# Design review: a minibinder against a Bacillales post-transcriptional regulator

The target was a post-transcriptional regulator from Bacillales, possibly a single domain of it.

Target sequence: MQIPFFGLYEKVQLILTNKIEEFHYYGYDSITEQDLWKYCIDKVWRKRDVQNMRLHELTAGIFGATASEVLSYMQIKDFKRNELNLKLSNEELQGLFHPLKE

Starting binder sequence: MTLLEEVDRRIAELEAEERAYIEATGEPGSIAEPLDAYLREVLERVREQGLGSPPFVNAVIERFLGAAARSAERRARARQ

In silico complex, binder last:
Amino acid sequence: MQIPFFGLYEKVQLILTNKIEEFHYYGYDSITEQDLWKYCIDKVWRKRDVQNMRLHELTAGIFGATASEVLSYMQIKDFKRNELNLKLSNEELQGLFHPLKE
Amino acid sequence: MTLLEEVDRRIAELEAEERAYIEATGEPGSIAEPLDAYLREVLERVREQGLGSPPFVNAVIERFLGAAARSAERRARARQ
């Protein structure tokens, strides 16, 4: 999976790492840096032109994230993926194909 | 001098430069680029020196975000 806005991701990676360490310090060790980054892009900066954001603006968004918000985002994304997978799996099994993985 | 004292001093220098620029030109100045460059430098030093507890790094980030907010306020006043 490609990391969106990779150049900006690199610029803020230390901030992401620190935020993940904060989450781990408080017991939320399942959240990865990429989870946090995607959460910021999809939810925090949904209406922003992310490519043109400055470092301090990116920092503010990451700094303000909470573990509960990120986990909620991850759960919604996982729910939508599982629902689609269940629907496709049922139709494909009943449709007589044995699809290759991927 | 502690790292936080260094950060406070350097931010004050950047803010003084911004105020001087605004006074000299009447234009809204910006310290966003040098502030961003310095934030990156400080975070690297924190990591290298093993000072990376979340409360300490949060104290660093709060200083930089405060400086960015004060700079935005100065830019708004300059446009009046």

Every binding call here rests on predicted structures, so both structures and outcomes were computed, not measured.

## Step 1: L43A

When L43A was applied to the starting binder, predicted binding fell sharply. Leu43, on binder helix 2, had rested against the target's Leu14 and Ile15, and the alanine variant could not be placed reliably. A methyl group was probably too short to cover this hydrophobic patch.

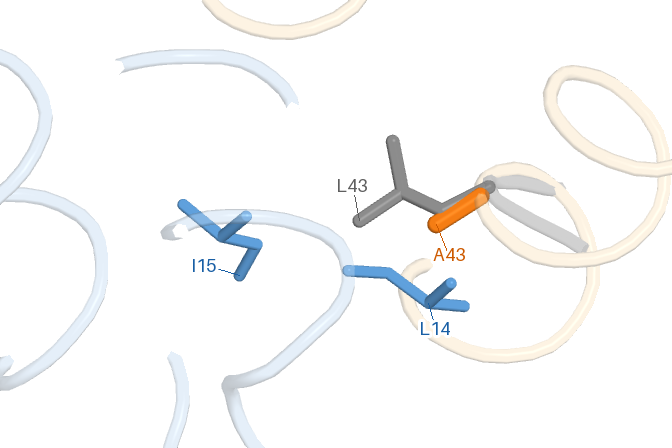
L43A laid onto the earlier pose, with the old side chain in gray, the new one in orange, and target Leu14 and Ile15 in blue. These views use one predicted model apiece and draw its polar contacts as dashes; only those that persist from model to model count as bonds in the text.

## Step 2: D36E

As a variant of the working design, D36E was a weaker predicted binder. Asp36, on binder helix 2, had hydrogen-bonded to the target's backbone at Leu55 and His56, and to the His56 side chain. Glutamate kept the charge but left the binding mode uncertain, suggesting that its extra methylene carried the carboxylate past those partners.

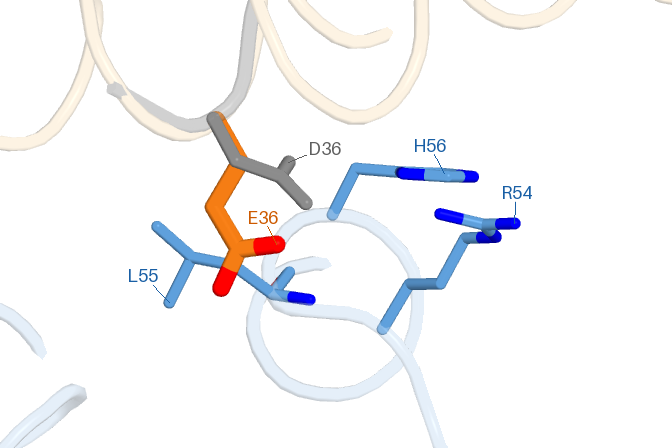
D36E laid onto the earlier pose, beside target Arg54, Leu55 and His56.

## Step 3: I61E

For I61E, the predicted call was greatly reduced binding. Ile61, on binder helix 3, had lain against target Phe63, and no dependable complex emerged with glutamate. The likely cost was burying a charge against an aromatic ring.

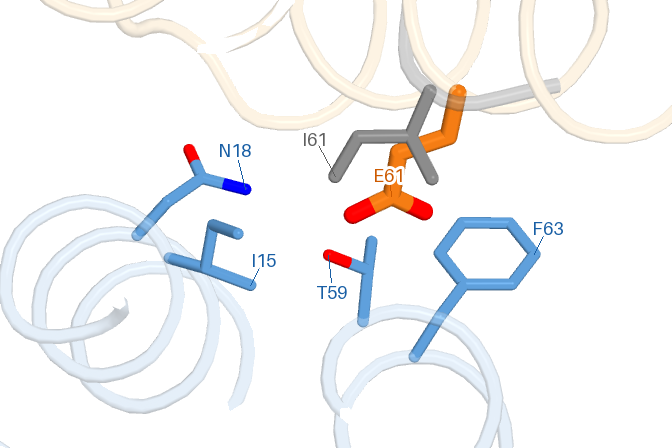
I61E laid onto the earlier pose, with target Ile15, Asn18, Thr59 and Phe63.

## Step 4: N58L

With N58L applied, computed binding went down. Asn58, on binder helix 3, had hydrogen-bonded to target Glu22 while touching Phe63. Leucine is similar in size but cannot make that bond, which may be why the variant's placement was uncertain.

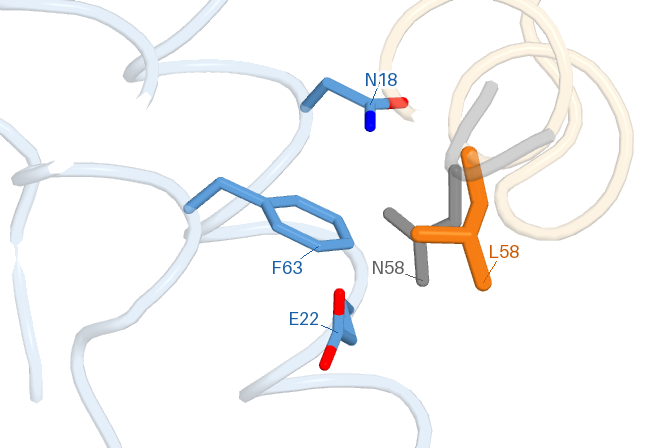
N58L beside target Asn18, Glu22 and Phe63.

## Step 5: R40E

The R40E variant was predicted to be a far stronger binder, and it became the working design. Arg40, on binder helix 2, had only grazed target Lys11, while Glu40 grazed both Lys11 and Leu55. Binder Asp36 also lost its hydrogen bond to the target's Leu55 backbone. These contacts did not explain the gain, but replacing a positive charge near Lys11 with a negative one plausibly turned repulsion into attraction.

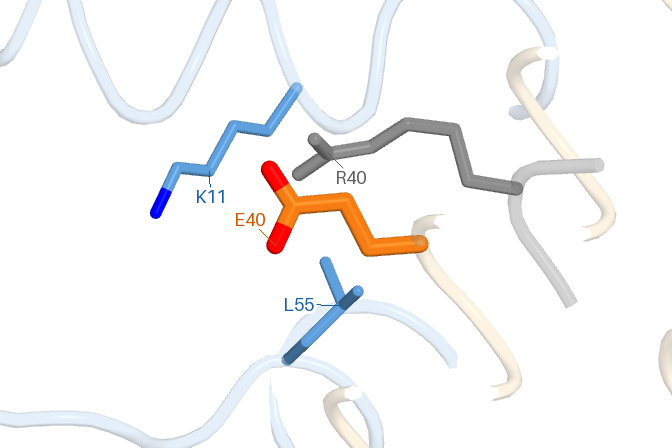
R40E with target Lys11 and Leu55.

## Step 6: E40I

The prediction for E40I was reduced binding. Binder Ile40 sat against target Leu55, which glutamate had only brushed, but the light touch on Lys11 disappeared, and binder Asp36 lost its packing against target Arg54. The added hydrophobic contact apparently did not repay the loss of the negative charge, and Glu40 stayed.

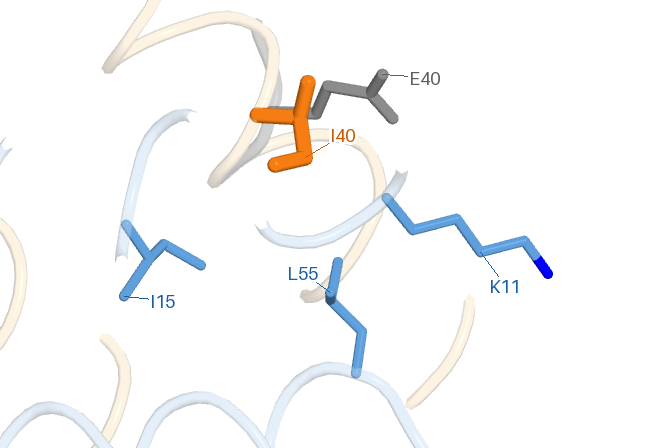
E40I with the old binder laid onto the new pose, near target Lys11, Ile15 and Leu55.

## Step 7: N58Y

Applying N58Y lowered predicted binding. In the working design, Asn58 hydrogen-bonded to target Asn18 and touched Phe63, whereas tyrosine kept only the Phe63 contact. As with leucine, this suggested that packing could not replace a well-placed amide.

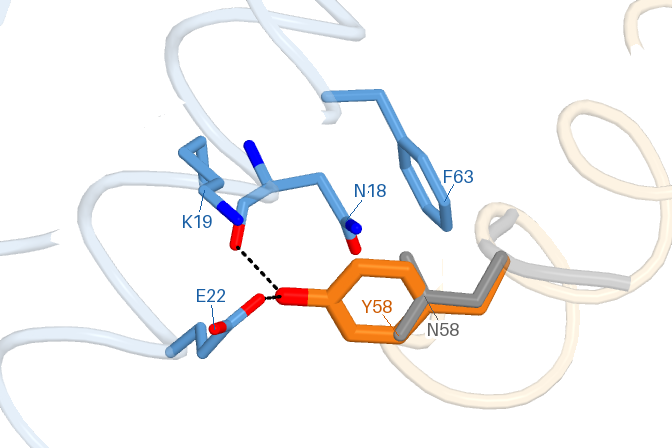
N58Y among target Asn18, Lys19, Glu22 and Phe63.

## Step 8: V46I

As a variant of the working design, V46I was a stronger predicted binder, and it was carried forward with R40E. Both valine and isoleucine at this site on binder helix 2 contacted target Leu14. The extra carbon probably filled the space beside that leucine more completely.

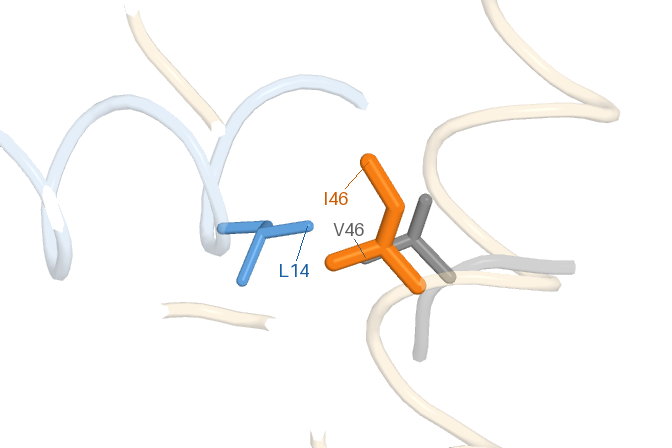
V46I next to target Leu14.

## Step 9: E40M

For E40M, the computed call was reduced binding. Binder Met40 lay against target Lys11 and Leu55, both of which glutamate had only skimmed. Another neutral side chain had made closer contact yet fared worse, supporting the inference that charge mattered more than packing here.

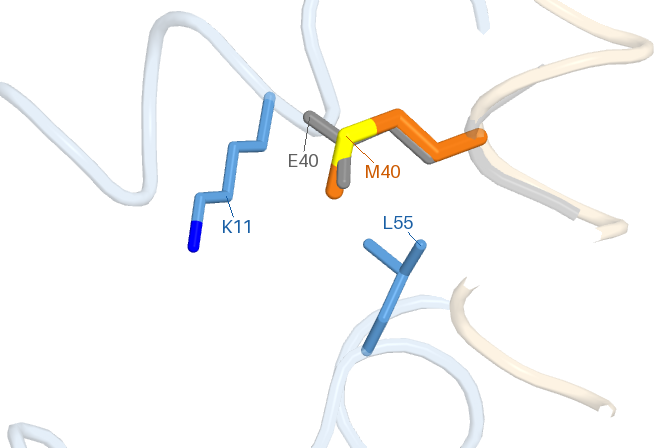
E40M beside target Lys11 and Leu55.

## Step 10: L65F

When L65F was applied, predicted binding dropped steeply. Leu65, on binder helix 3, had nestled against target Thr59, Ala60 and Phe63. The variant had no trustworthy placement, perhaps because the rigid ring was too bulky for a site so close to the target helix.

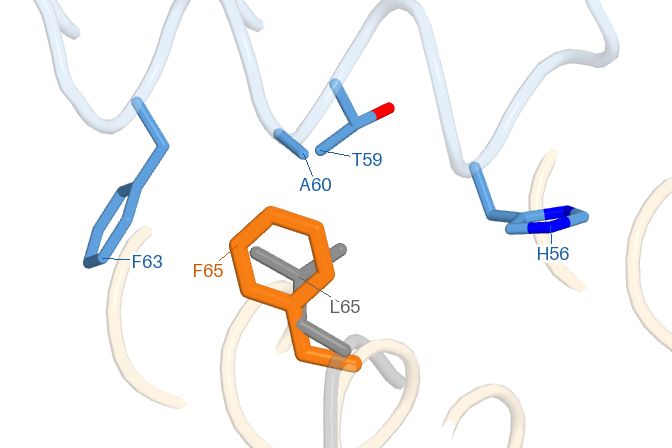
L65F with target His56, Thr59, Ala60 and Phe63.

## Step 11: D36Q

The D36Q variant was modelled as a much weaker binder. In the working design, Asp36 formed a salt bridge with target Arg54, touched Leu55 and His56, and hydrogen-bonded to the backbone and side chain of His56. Glutamine, both longer and neutral, left the complex poorly defined. Together with D36E, this implied that the site depended on aspartate's short reach and probably on its charge too.

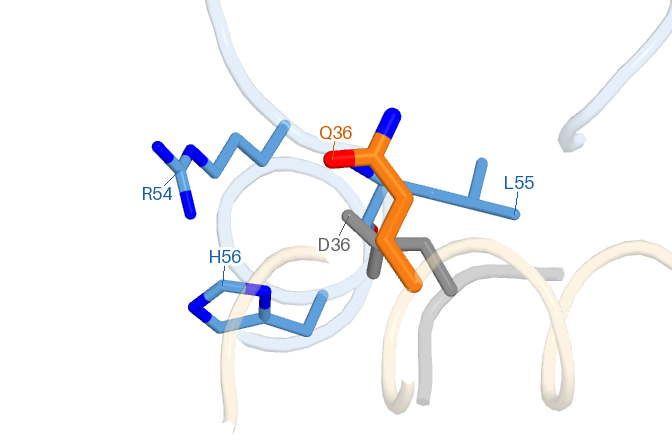
D36Q near target Arg54, Leu55 and His56.

## Step 12: N58R

The predicted call on N58R was a large loss of binding. Binder Asn58 had by now been hydrogen-bonding to both Asn18 and Glu22 of the target. Arginine kept the Phe63 contact and made a salt bridge with Glu22, and the backbone of binder Pro54 gained a hydrogen bond to Asn18. However, Arg58 lacked asparagine's own bond to Asn18 and put a positive charge close to target Lys19. Those costs presumably outweighed the new bonds.

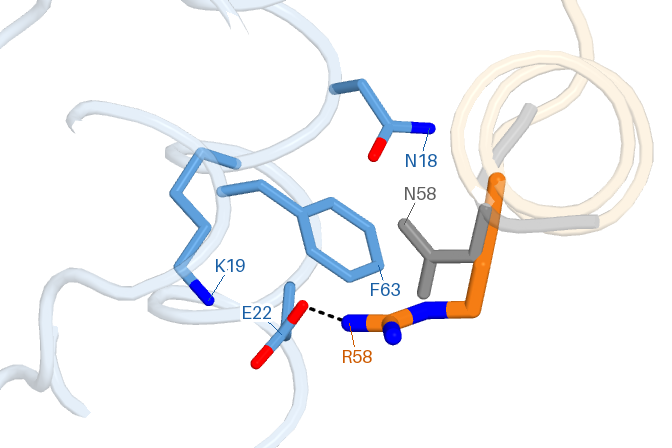
N58R among target Asn18, Lys19, Glu22 and Phe63.

## Step 13: E33K

With E33K applied, predicted binding stayed about flat, and the edit was not kept. Either side chain at this site on binder helix 2 made only glancing contact with target Arg54. The position seemed too peripheral for even a charge reversal to matter.

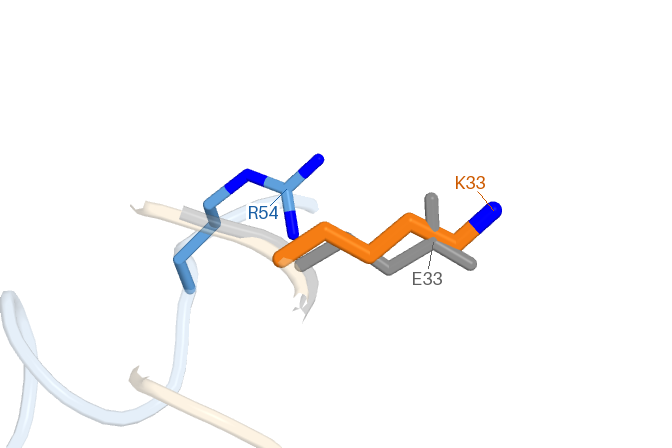
E33K next to target Arg54.

## Step 14: I61F

As a variant of the working design, I61F was a far weaker predicted binder. Binder Ile61 had fitted among target Ile15, Thr59 and Phe63, and phenylalanine touched the same residues. The contacts alone did not explain the loss, though a large, flat ring may have matched the space poorly.

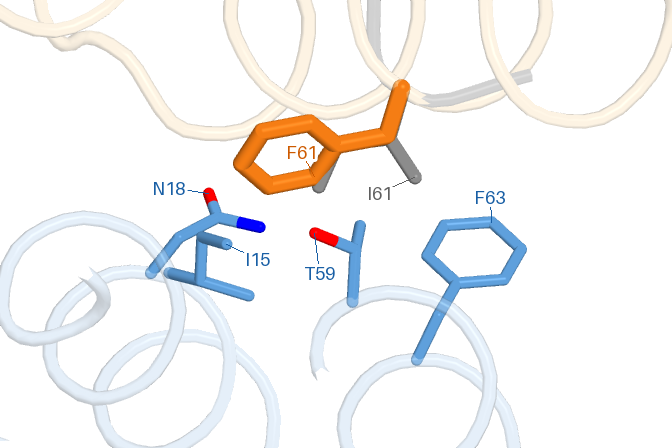
I61F with target Ile15, Asn18, Thr59 and Phe63.

## Step 15: I61Y

For I61Y, the prediction was sharply reduced binding. Where binder Ile61 had met target Ile15, Thr59 and Phe63, tyrosine gave no reliable arrangement. Taken with glutamate and phenylalanine, it pointed to a site selective for both nonpolar character and shape.

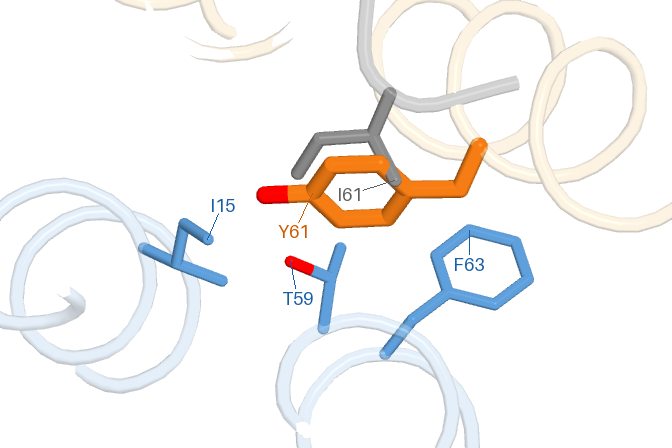
I61Y laid onto the earlier pose, beside target Ile15, Thr59 and Phe63.

## Step 16: A68K

Applying A68K sent computed binding far down. Like alanine, lysine at this site on binder helix 3 touched target His56, but binder Leu65 lost its contact with target Thr59. The longer side chain may have nudged this end of the helix away from the target.

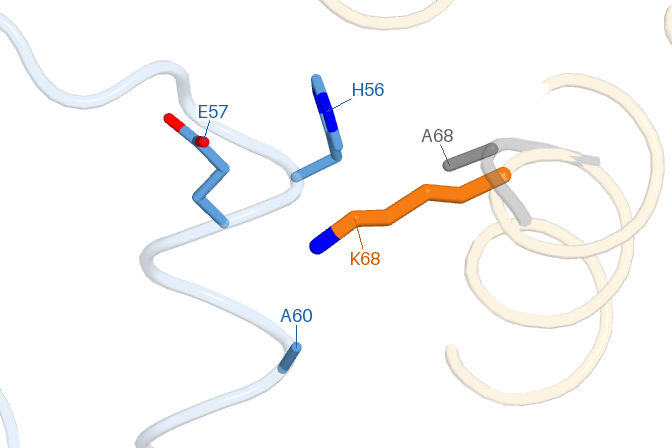
A68K near target His56, Glu57 and Ala60.

## Step 17: G52A

The G52A variant was predicted to be a stronger binder, and the edit was kept. Gly52, in the loop between binder helices 2 and 3, had lightly touched target Asn18 and Glu21, while alanine brushed Leu14 instead. Such faint contacts explained little. Alanine may have helped by making the loop less flexible.

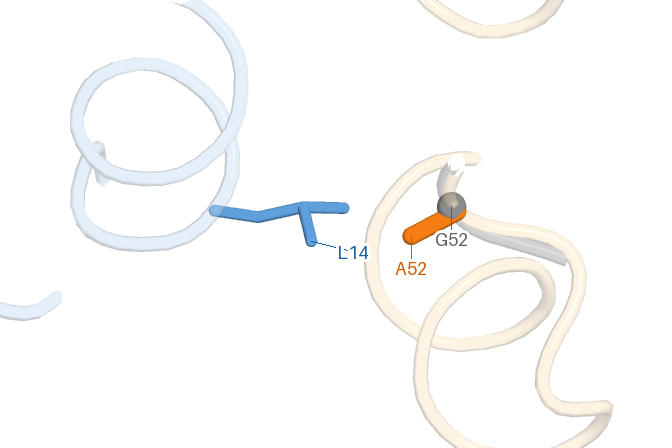
G52A next to target Leu14.

## Final design: R40E+V46I+G52A

The best design overall combined R40E+V46I+G52A. It was predicted to bind far better than the starting design, and its interface was modelled with confidence.

Final binder sequence: MTLLEEVDRRIAELEAEERAYIEATGEPGSIAEPLDAYLEEVLERIREQGLASPPFVNAVIERFLGAAARSAERRARARQ

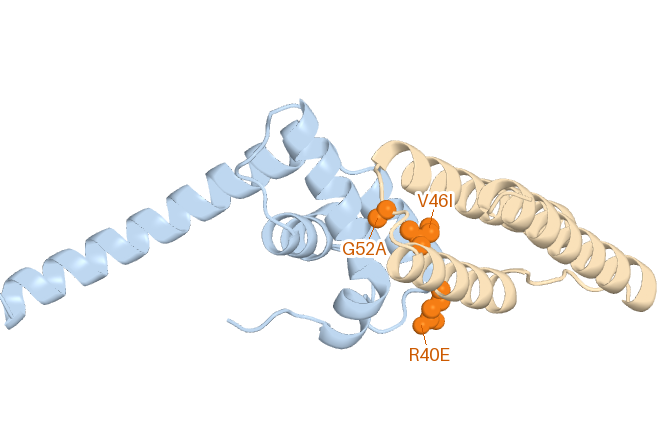
The whole final complex, with the target in pale blue, the binder in pale orange and the side chains changed by R40E+V46I+G52A as orange spheres.

## What this target wants from a binder

The predictions favored a closely fitted aliphatic core. On binder helix 2, Leu43 covered target Leu14 and Ile15, and Ile46 added to the Leu14 contact. On helix 3, Ile61 and Leu65 met the target surface around Thr59 and Phe63. Binder Ala32, Leu39, Pro54, Val57 and Glu62 also lined the interface but were never varied.

Around that core, the predictions favored short polar side chains: binder Asp36 for target Arg54 and His56, and binder Asn58 for target Asn18 and Glu22. They also preferred glutamate at binder position 40, near target Lys11, alanine over glycine at loop position 52, and a small alanine over lysine at 68.

The binder edits to avoid, by these predictions, were shrinking Leu43, placing an aromatic ring at 61 or 65, putting an acid at 61, lengthening Asp36, and trading Asn58 for a nonpolar or larger residue. At position 40, hydrophobic residues were disfavored despite their closer contacts, as was arginine.